Mutating a minibinder against a bacterial esterase-family protein

The target is a phospholipase/carboxylesterase/thioesterase domain-containing protein from Gammaproteobacteria.

Target sequence: MTQNIEHLGEVITATVPVLLTALEVMETVQQGHHPARPQATINFIEPFIESLNEAHASLAPLTFPTQIEKFGEHLKTSFLYASRTGENLTATAEDSMAFFRANRTFSKALDHLFPLATLLNPIHQFFLEAPLRHSPNVAEHFLSEPSHYPITHIENAYDQRGGASIYIPHWVDPNALTPVVIALHGGAGHGRDMLWHWLREARSRGFVLIAPTSSEDTWRLNRPELEQPALLALLHFVKDQIQIDETKILLSGLSDGATLSLQLGLQPDAPFTHLAPFSGTLDPDLVSQEVDLLQQDKPIYLVHGDNDWMFPVEIGQMAAELLGARNPNLIYNEIKGLGHTFARSELKQLLPWFSAALSLEQ

Starting minibinder: MRFRLNFDFEYDIEEAEVLLRLLIAIYSHWIDYYYDSDDDGGGSRRRRRRKRRRLERDAERMLRLFLRGEITVSEFLLFLHRF

Folding the sequences together gives this model.
């Protein structure tokens, strides 16, 4: 027991930093991914994948005492899915769909890593934005209120559709009004994947995050009215648990989710106060004179990458031109080098724009 | 009595002791990994060794307090996170 615990401690100490570094690198390189030019990404991540696989090989055969079997299972499974993420990113050289598999295995690595955050300080820090990682006051917020795990999955296993994943920041003042972000995944995506794109910021800044999963393979863009009832039901579910700021409800999405956010958010009675479409499309008919009843002053933070291989940047530029012609509250950020992926780096500007309460103060 | 550490971890007192002893071992080894990147030869090694011994001594005391019900698991984890 004591010799095994000491050995486990030694191996975990040596391997967890390797895991966290590899996950950060793999997350970062997905930003510039392009299926016609995968080799620069693969070459860059190769030494990190090698180190990760060595760390995994040293940890995987270890036996954890039965009393802490769940701890061991989460840790080993995080390494397994991180290793598979490296394999999937490498496989993009021969199969462009491997990029989407990498997104999924990355999410599964985080699914198993996050439950360890209250136990292992480097993991806690990994799930915070950089300015907060070493603040002792922030650690106190997350450890002094142990009552509830902050993520709820509603019929949202990876093989289920039509459910949602929800993060509620239980450390915020229960008597204050909390902003809400609804984050819509891209085509063939899942709310569990989308949750991790926003979770670090939701945990750091204190907003409710709702990541729904489309009932079909993607959002019903031909019949967008069919998607709104589920979003309203999720808002009602959240209102039963925490006081939300109804003047601060952001509807955001990636790709098809971005397109849906515009289709729903521009309707005159939409409850969404701000829109943040990433890498999406805009139907020109939404802003024509025949649809002049759409909300023209809705605050919109429009993001598009100039390396987008799915929706060329001209699509984003056209959306910005059409929206901007009638909307004085449009912000358009064109990101140099960004492919067809979620630009997490934009959140540091987007979130204070959405709500001053979400500014990070130092 | 059972102790809830997060969504997936609910432990009796024997199980919690095993977990907390593993955490002490991890954080003790992390002193050599994180605490002092400025190596001045024997001086740095002495400081790391003193800090590690202090952690191990203080953590054993905190663990005994936890096992007697005098502190919560949250208080123990806060102690570890401050190192």
């Amino acid at each position: 027991m004591t010799q095994n615990i000491e050995h486990l401690g030694e191996v975990i100490t040596a391997t967890v930093p390797v895991l966290l570094t590899a996950l950060e690198v793999m997350e970062t390189v997905q930003q510039g991914h392009h299926p016609a030019r995968p080799q620069a990404t693969i070459n860059f991540i190769e030494p990190f994948i090698e180190s990760l696989n060595e760390a995994h090989a040293s940890l995987a055969p270890l036996t954890f005492p039965t009393q802490i079997e769940k701890f061991g299972e989460h840790l080993k499974t995080s390494f397994l899915y991180a290793s598979r993420t490296g394999e999937n990113l490498t496989a993009t050289a021969e199969d462009s769909m491997a990029f989407f598999r990498a997104n999924r295995t990355f999410s599964k690595a985080l699914d198993h890593l996050f439950p360890l955050a209250t136990l292992l300080n480097p993991i806690h820090q990994f799930f915070l934005e950089a300015p907060l990682r070493h603040s002792p006051n922030v650690a106190e917020h997350f450890l002094s209120e142990p009552s509830h795990y902050p993520i709820t999955h509603i019929e949202n296993a990876y093989d289920q559709r039509g459910g949602a994943s929800i993060y509620i920041p239980h450390w915020v003042d229960p008597n204050a009004l909390t902003p809400v972000v609804i984050a819509l995944h891209g085509g063939a995506g899942h709310g569990r994947d989308m949750l991790w794109h926003w979770l670090r910021e939701a945990r750091s800044r204190g907003f409710v995050l709702i990541a729904p999963t489309s009932s079909e393979d993607t959002w019903r863009l031909n019949r967008p009215e069919l998607e709104q009832p589920a979003l309203l039901a999720l808002l009602h579910f959240v209102k039963d648990q925490i006081q939300i700021d109804e003047t601060k409800i952001l509807l955001s999405g990636l790709s098809d989710g971005a397109t849906l956010s515009l289709q729903l958010g521009l309707q005159p009675d939409a409850p969404f106060t701000h829109l943040a479409p990433f890498s999406g499309t805009l139907d020109p008919d939404l802003v024509s004179q025949e649809v002049d009843l759409l909300q023209q002053d809705k605050p919109i933070y429009l993001v598009h990458g100039d390396n987008d291989w799915m929706f060329p940047v001209e699509i984003g530029q056209m959306a910005a031109e059409l929206l901007g012609a009638r909307n004085p509250n449009l912000i358009y950020n064109e990101i140099k080098g960004l492919g067809h992926t979620f630009a997490r780096s934009e959140l540091k500007q987007l979130l204070p724009w959405f709500s001053a309460a979400l500014s990070l103060e130092q | 009595m059972r102790f809830r550490l997060n969504f997936d971890f609910e432990y009796d007192i024997e199980e919690a002791e095993v977990l907390l002893r593993l955490l002490i071992a991890i954080y003790s080894h992390w002193i050599d990994y994180y605490y002092d990147s400025d190596d001045d030869g024997g001086g740095s090694r002495r400081r790391r060794r003193r800090k590690r011994r202090r952690l191990e001594r203080d953590a054993e005391r905190m663990l005994r307090l936890f096992l007697r019900g005098e502190i919560t698991v949250s208080e123990f984890l806060l102690f570890l996170h401050r190192f």

All structures and binding outcomes here are computed predictions, and none comes from an experiment.

What does F9I+Y33K+R52H+S74Y do for the binder? It is predicted to be neutral. On the binder's second strand, F9 lies against target K70, F71, H74, P115, L116 and L119, while the smaller isoleucine reaches only K70. R52H removes a salt bridge to target E6. Meanwhile, K33 adds target A14 and Y74 adds target E140, S144 and E145, so gains may offset losses. The starting design remains the running best.

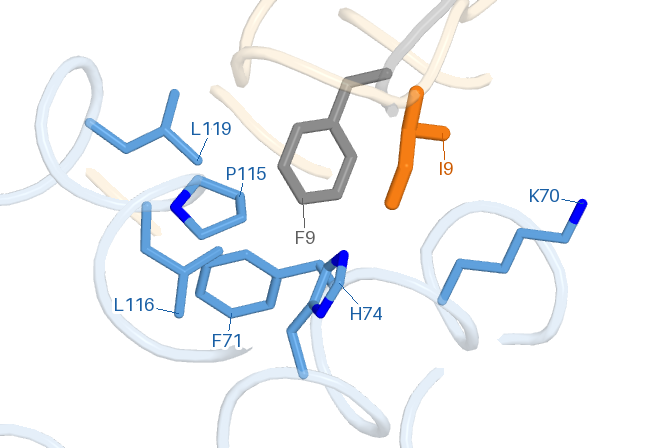
F9I is shown with the old side chain in gray, the new in orange, and target residues including K70, F71 and H74 in blue. Each close-up shows one of several predicted models, with close polar atoms joined by dashes; a bond that most other predictions lack is treated as absent in the text.

How does F7M+Y11I+Y33I+L78D fare? The modelled interaction holds steady. Binder position 7 trades target Y149 for L119, I33 keeps target T13, and Y11I gives up only glancing contacts. The short D78 largely loses leucine's packing on target E140 and L143, suggesting that this packing is dispensable.

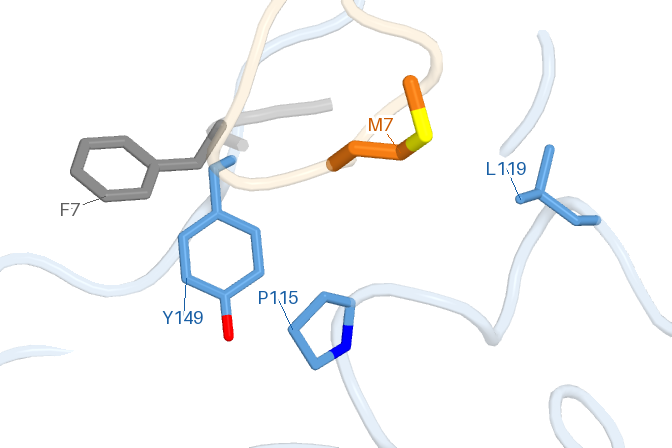
F7M appears with target P115, L119 and Y149.

What if F7G removes that loop side chain altogether? The mutation is predicted to be harmless. Glycine only grazes target Y149, where phenylalanine rested, so the ring seems to contribute little.

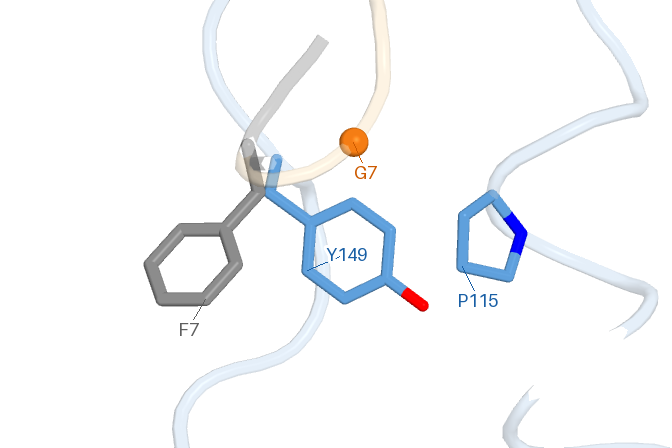
F7G is drawn with target P115 and Y149.

What about L22V+Y27S+H29T+L77E? This candidate is predicted to be strongly deleterious. It has no reliable bound structure, so only the old contacts offer clues. On the binder's first helix, L22 sits among target I5, L8, I12, I68 and F71, Y27 hydrogen-bonds to the target backbone at L119 and N121, and H29 bonds to target E6. All become shorter, while L77E on the third helix puts a charge where leucine met target L119 and L143. Any of these could contribute.

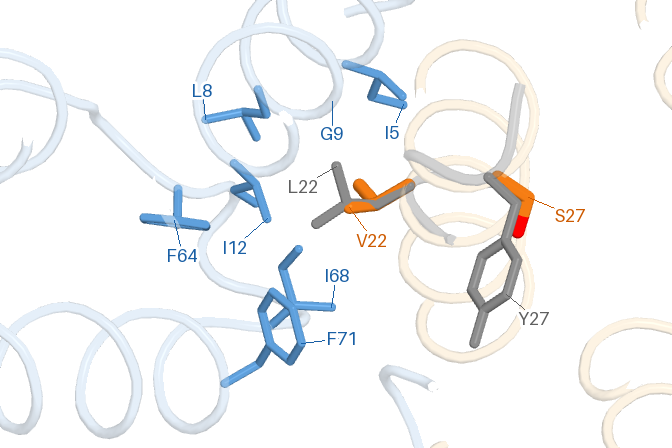
L22V+Y27S is shown with target residues including I5, L8, I12, I68 and F71.

Does adding a hydroxyl with F7Y matter? Predicted binding hardly changes. Tyrosine keeps target Y149 and adds P115, further evidence that this loop position is tolerant.

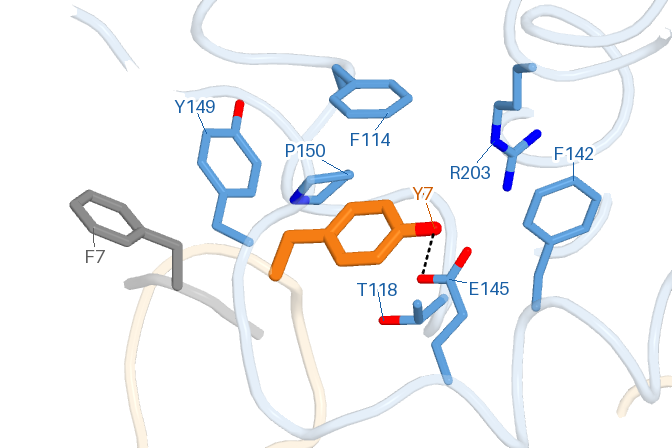
F7Y appears with target residues including F114, T118 and Y149.

What happens with N6S, on the binder's first strand? It is predicted to be neutral. Serine, also small and polar, preserves asparagine's hydrogen bond to the backbone of target P115.

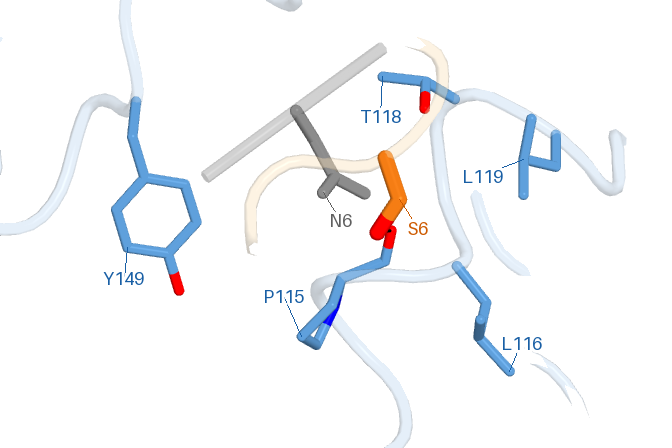
N6S is drawn with target residues including P115 and T118.

And L78M, on the third helix? The modelled interaction stays about as strong. Methionine, similarly nonpolar, covers target E140 and L143 as leucine does. Elsewhere, binder D8 loses its hydrogen bond to target H74 at no apparent cost.

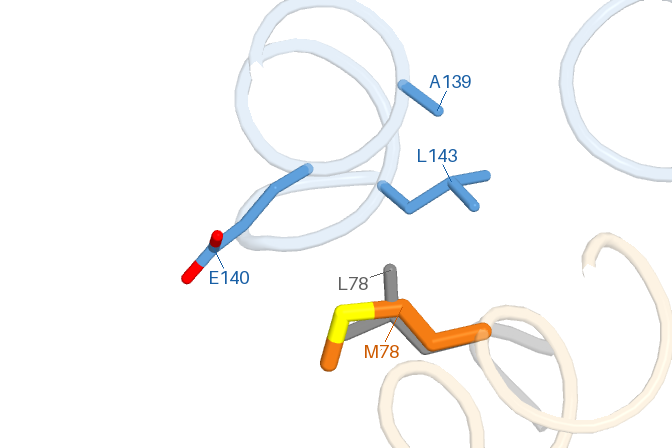
L78M is shown with target A139, E140 and L143.

How does the first helix respond to I26T? The swap is predicted to be harmless. The smaller threonine lets go of target G9 and L120 but keeps I12 and a backbone hydrogen bond to T13, which may be enough. The running best is still the starting design.

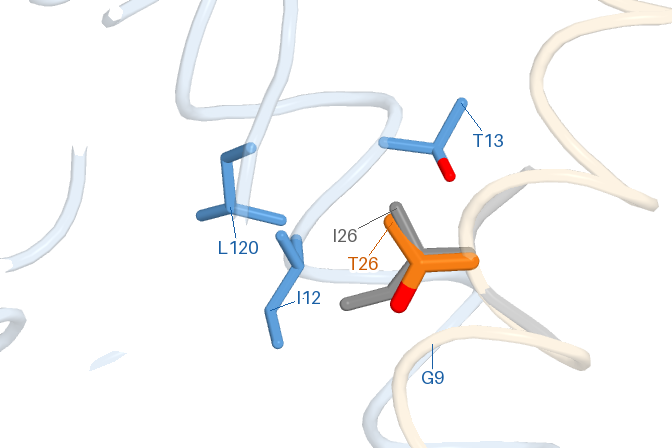
I26T appears with target G9, I12, T13 and L120.

What comes of L22Y+A25M+S74V+L78E? The modelled interaction gets much weaker. Binder Y22 picks up target P65 but loses I12 and F71, and nearby binder V18 loses target P65 and I68, as though the polar ring fits this hydrophobic patch poorly. Binder E78 also brings a like charge close to target E140. New packing by M25 on target I5 and E6, and by V74 on target L143 and P146, does not compensate. Poor fit and repulsion are both plausible, but neither is isolated.

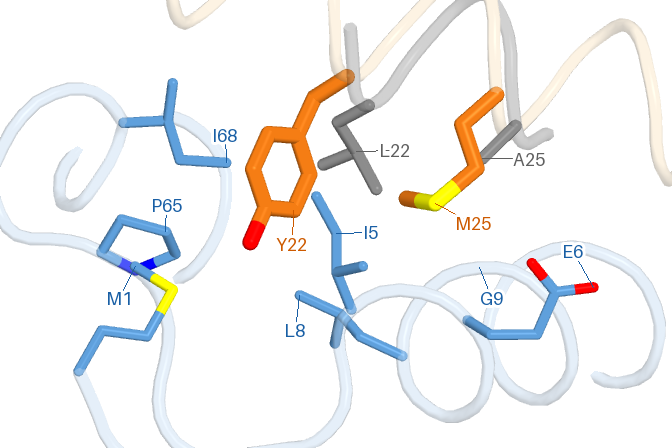
L22Y+A25M is drawn with target residues including I5, E6, L8, P65 and I68.

What does Y33R do alone? It is predicted to be beneficial, and the candidate becomes the running best. Tyrosine lay on target T13, whereas arginine lies on A14. Neighboring binder Y34 now packs against T13 and hydrogen-bonds to its backbone, although binder Y27 loses its bond to target L119. The benefit may come through Y34, since the earlier K33 candidate also reaches A14 without an overall gain.

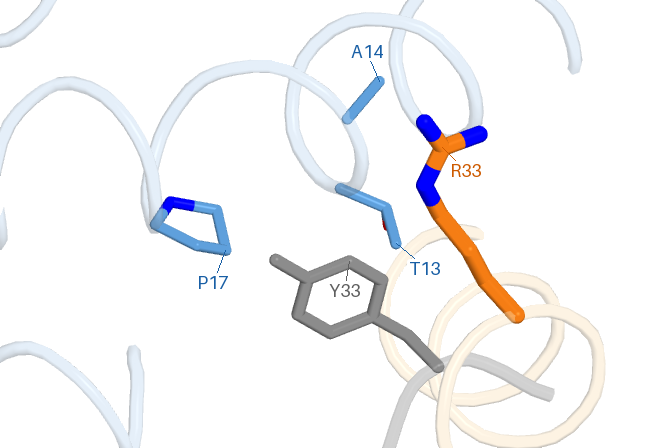
Y33R is shown with target T13, A14 and P17.

With R33 in place, what does L5V+F7G+F9L+H81F do? The modelled interaction gets stronger, and all four mutations join the running best. Binder H81 touched target N121 and L143. The more hydrophobic phenylalanine keeps both, adds T118, L119, L120 and H124, and makes a backbone hydrogen bond to N121. Binder V5 gains a backbone bond to target T118, and Y27 recovers its bond to target L119. Binder L9 covers less than F9 did, and G7 only brushes the target. F81 looks the likeliest contributor, though it is not tested alone.

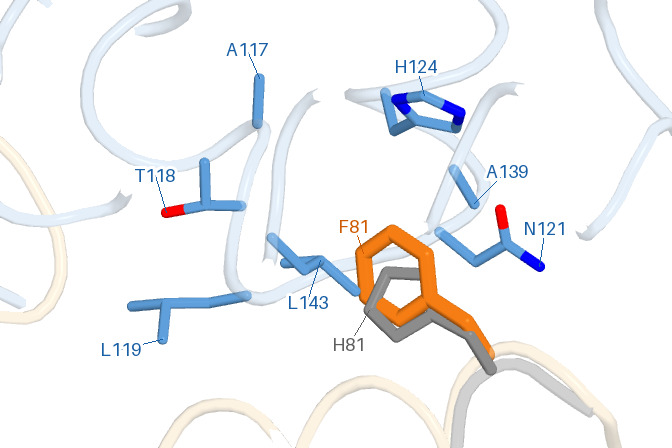
H81F appears with target residues including T118, L119, N121, H124 and L143.

Where does V5I+G7D+S28A+W30M lead? It is predicted to be neutral and is not kept. Binder M30 holds target T13 and P122 but loses P17, which the larger tryptophan reached. Binder I5 keeps target L119 without the bond to T118, while positions 7 and 28 make little or no contact either way.

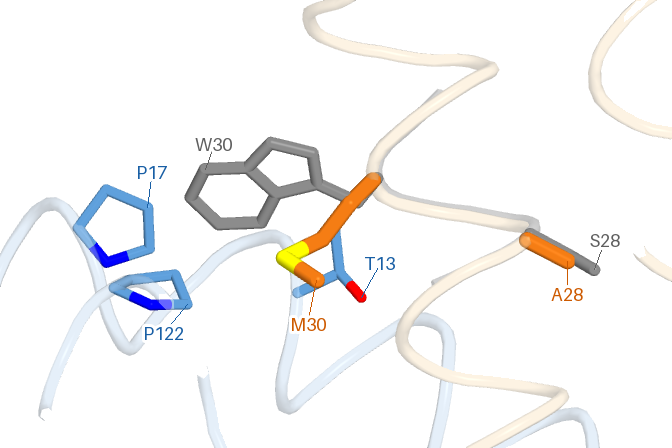
W30M+S28A is drawn with target T13, P17 and P122.

How about D8G+Y11L+Y34I+L78R? This set is predicted to be harmful, so the running best stands. Binder I34 loses tyrosine's contacts with target T13 and P17, G8 loses the bond to target H74, and L11 leaves target I68. The salt bridge from binder R52 to target E6 also goes, while R78 keeps its packing and adds a bond to the backbone of target L143. Earlier candidates shed the H74 and E6 links without penalty, which makes Y34I a reasonable suspect.

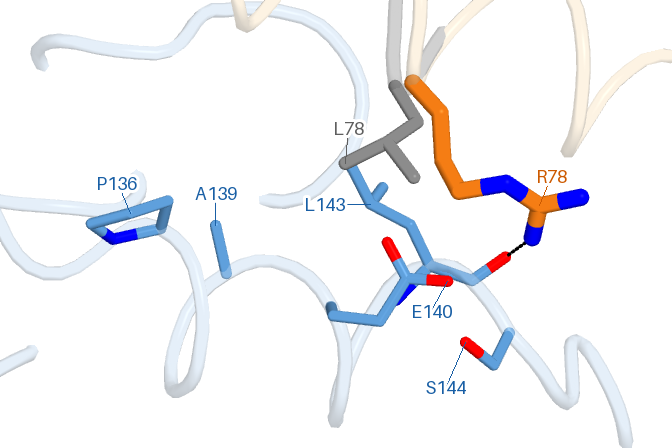
L78R is shown with target residues including E140, L143 and S144.

What does a larger side chain do in L23W? The modelled interaction becomes far weaker, and the mutation is dropped. Leucine touched only target L119, while tryptophan adds F71, L120 and a hydrogen bond to the L119 backbone. However, binder L19 loses target F71 and L119, and binder L22 loses target F64. The bulky ring probably makes its contacts by displacing well-seated neighbors.

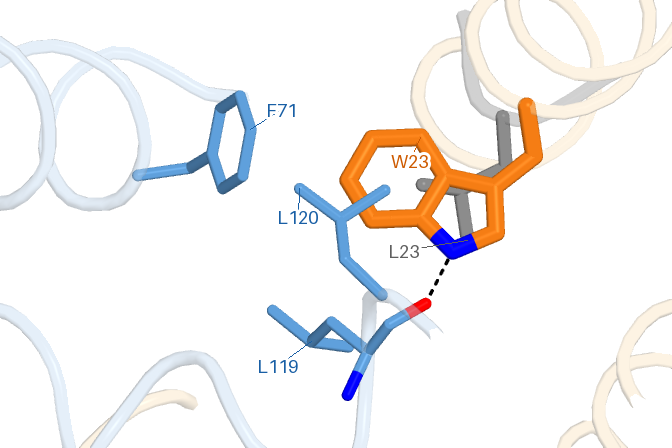
L23W appears with target F71, L119 and L120.

What is the effect of L9K+L19F+L23Q+R33P? It is predicted to be severely deleterious, leaving no dependable bound structure to inspect. Binder L19 sat against target I68, F71 and L119, and L23 against L119, so this hydrophobic surface now faces extra bulk and a polar amide. Binder K9 may repel target K70, which leucine touched, and proline may distort the helix where R33 met target T13 and A14. These causes cannot be separated.

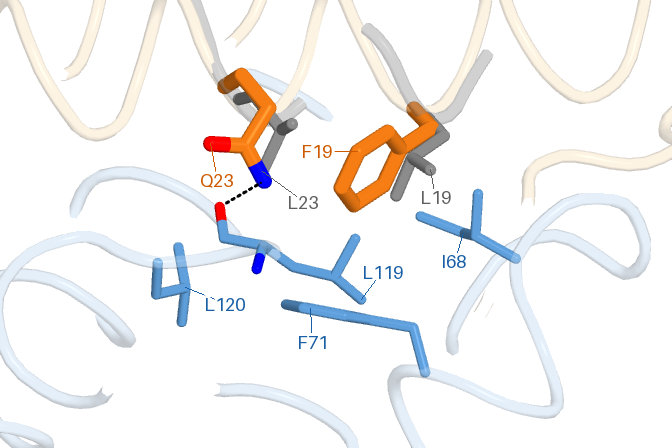
L19F+L23Q is drawn with target I68, F71, L119 and L120.

The best design overall carries L5V+F7G+F9L+Y33R+H81F, and its interface is predicted with confidence: MRFRVNGDLEYDIEEAEVLLRLLIAIYSHWIDRYYDSDDDGGGSRRRRRRKRRRLERDAERMLRLFLRGEITVSEFLLFLFRF

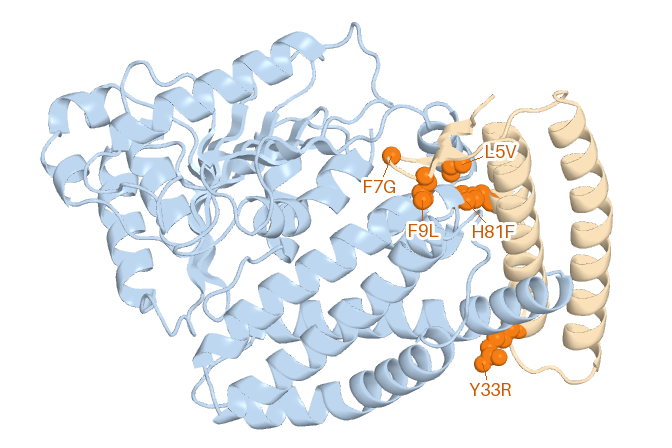
The final complex shows the target in pale blue, the binder in pale orange, and side chains changed from the start as orange spheres.

Against this target, the predictions favor leucine-sized hydrophobic side chains at binder positions 19, 22 and 23, facing the patch around target I12, I68, F71 and L119. Along the same helix, they favor keeping the hydrogen-bonding rings of Y27, H29 and Y34, with arginine at 33. On the third helix, the preferred design sets L77 and F81 against target L119 and L143. Binder position 7 tolerates varied side chains, and positions 6, 26 and 78 accept modest swaps.

The clearest thing to avoid is bulk at binder position 23. Combined mutations also argue, less directly, against resizing L19 or L22, putting polar groups at 23 or 77, removing Y34, placing glutamate beside target E140, or introducing proline into the first helix.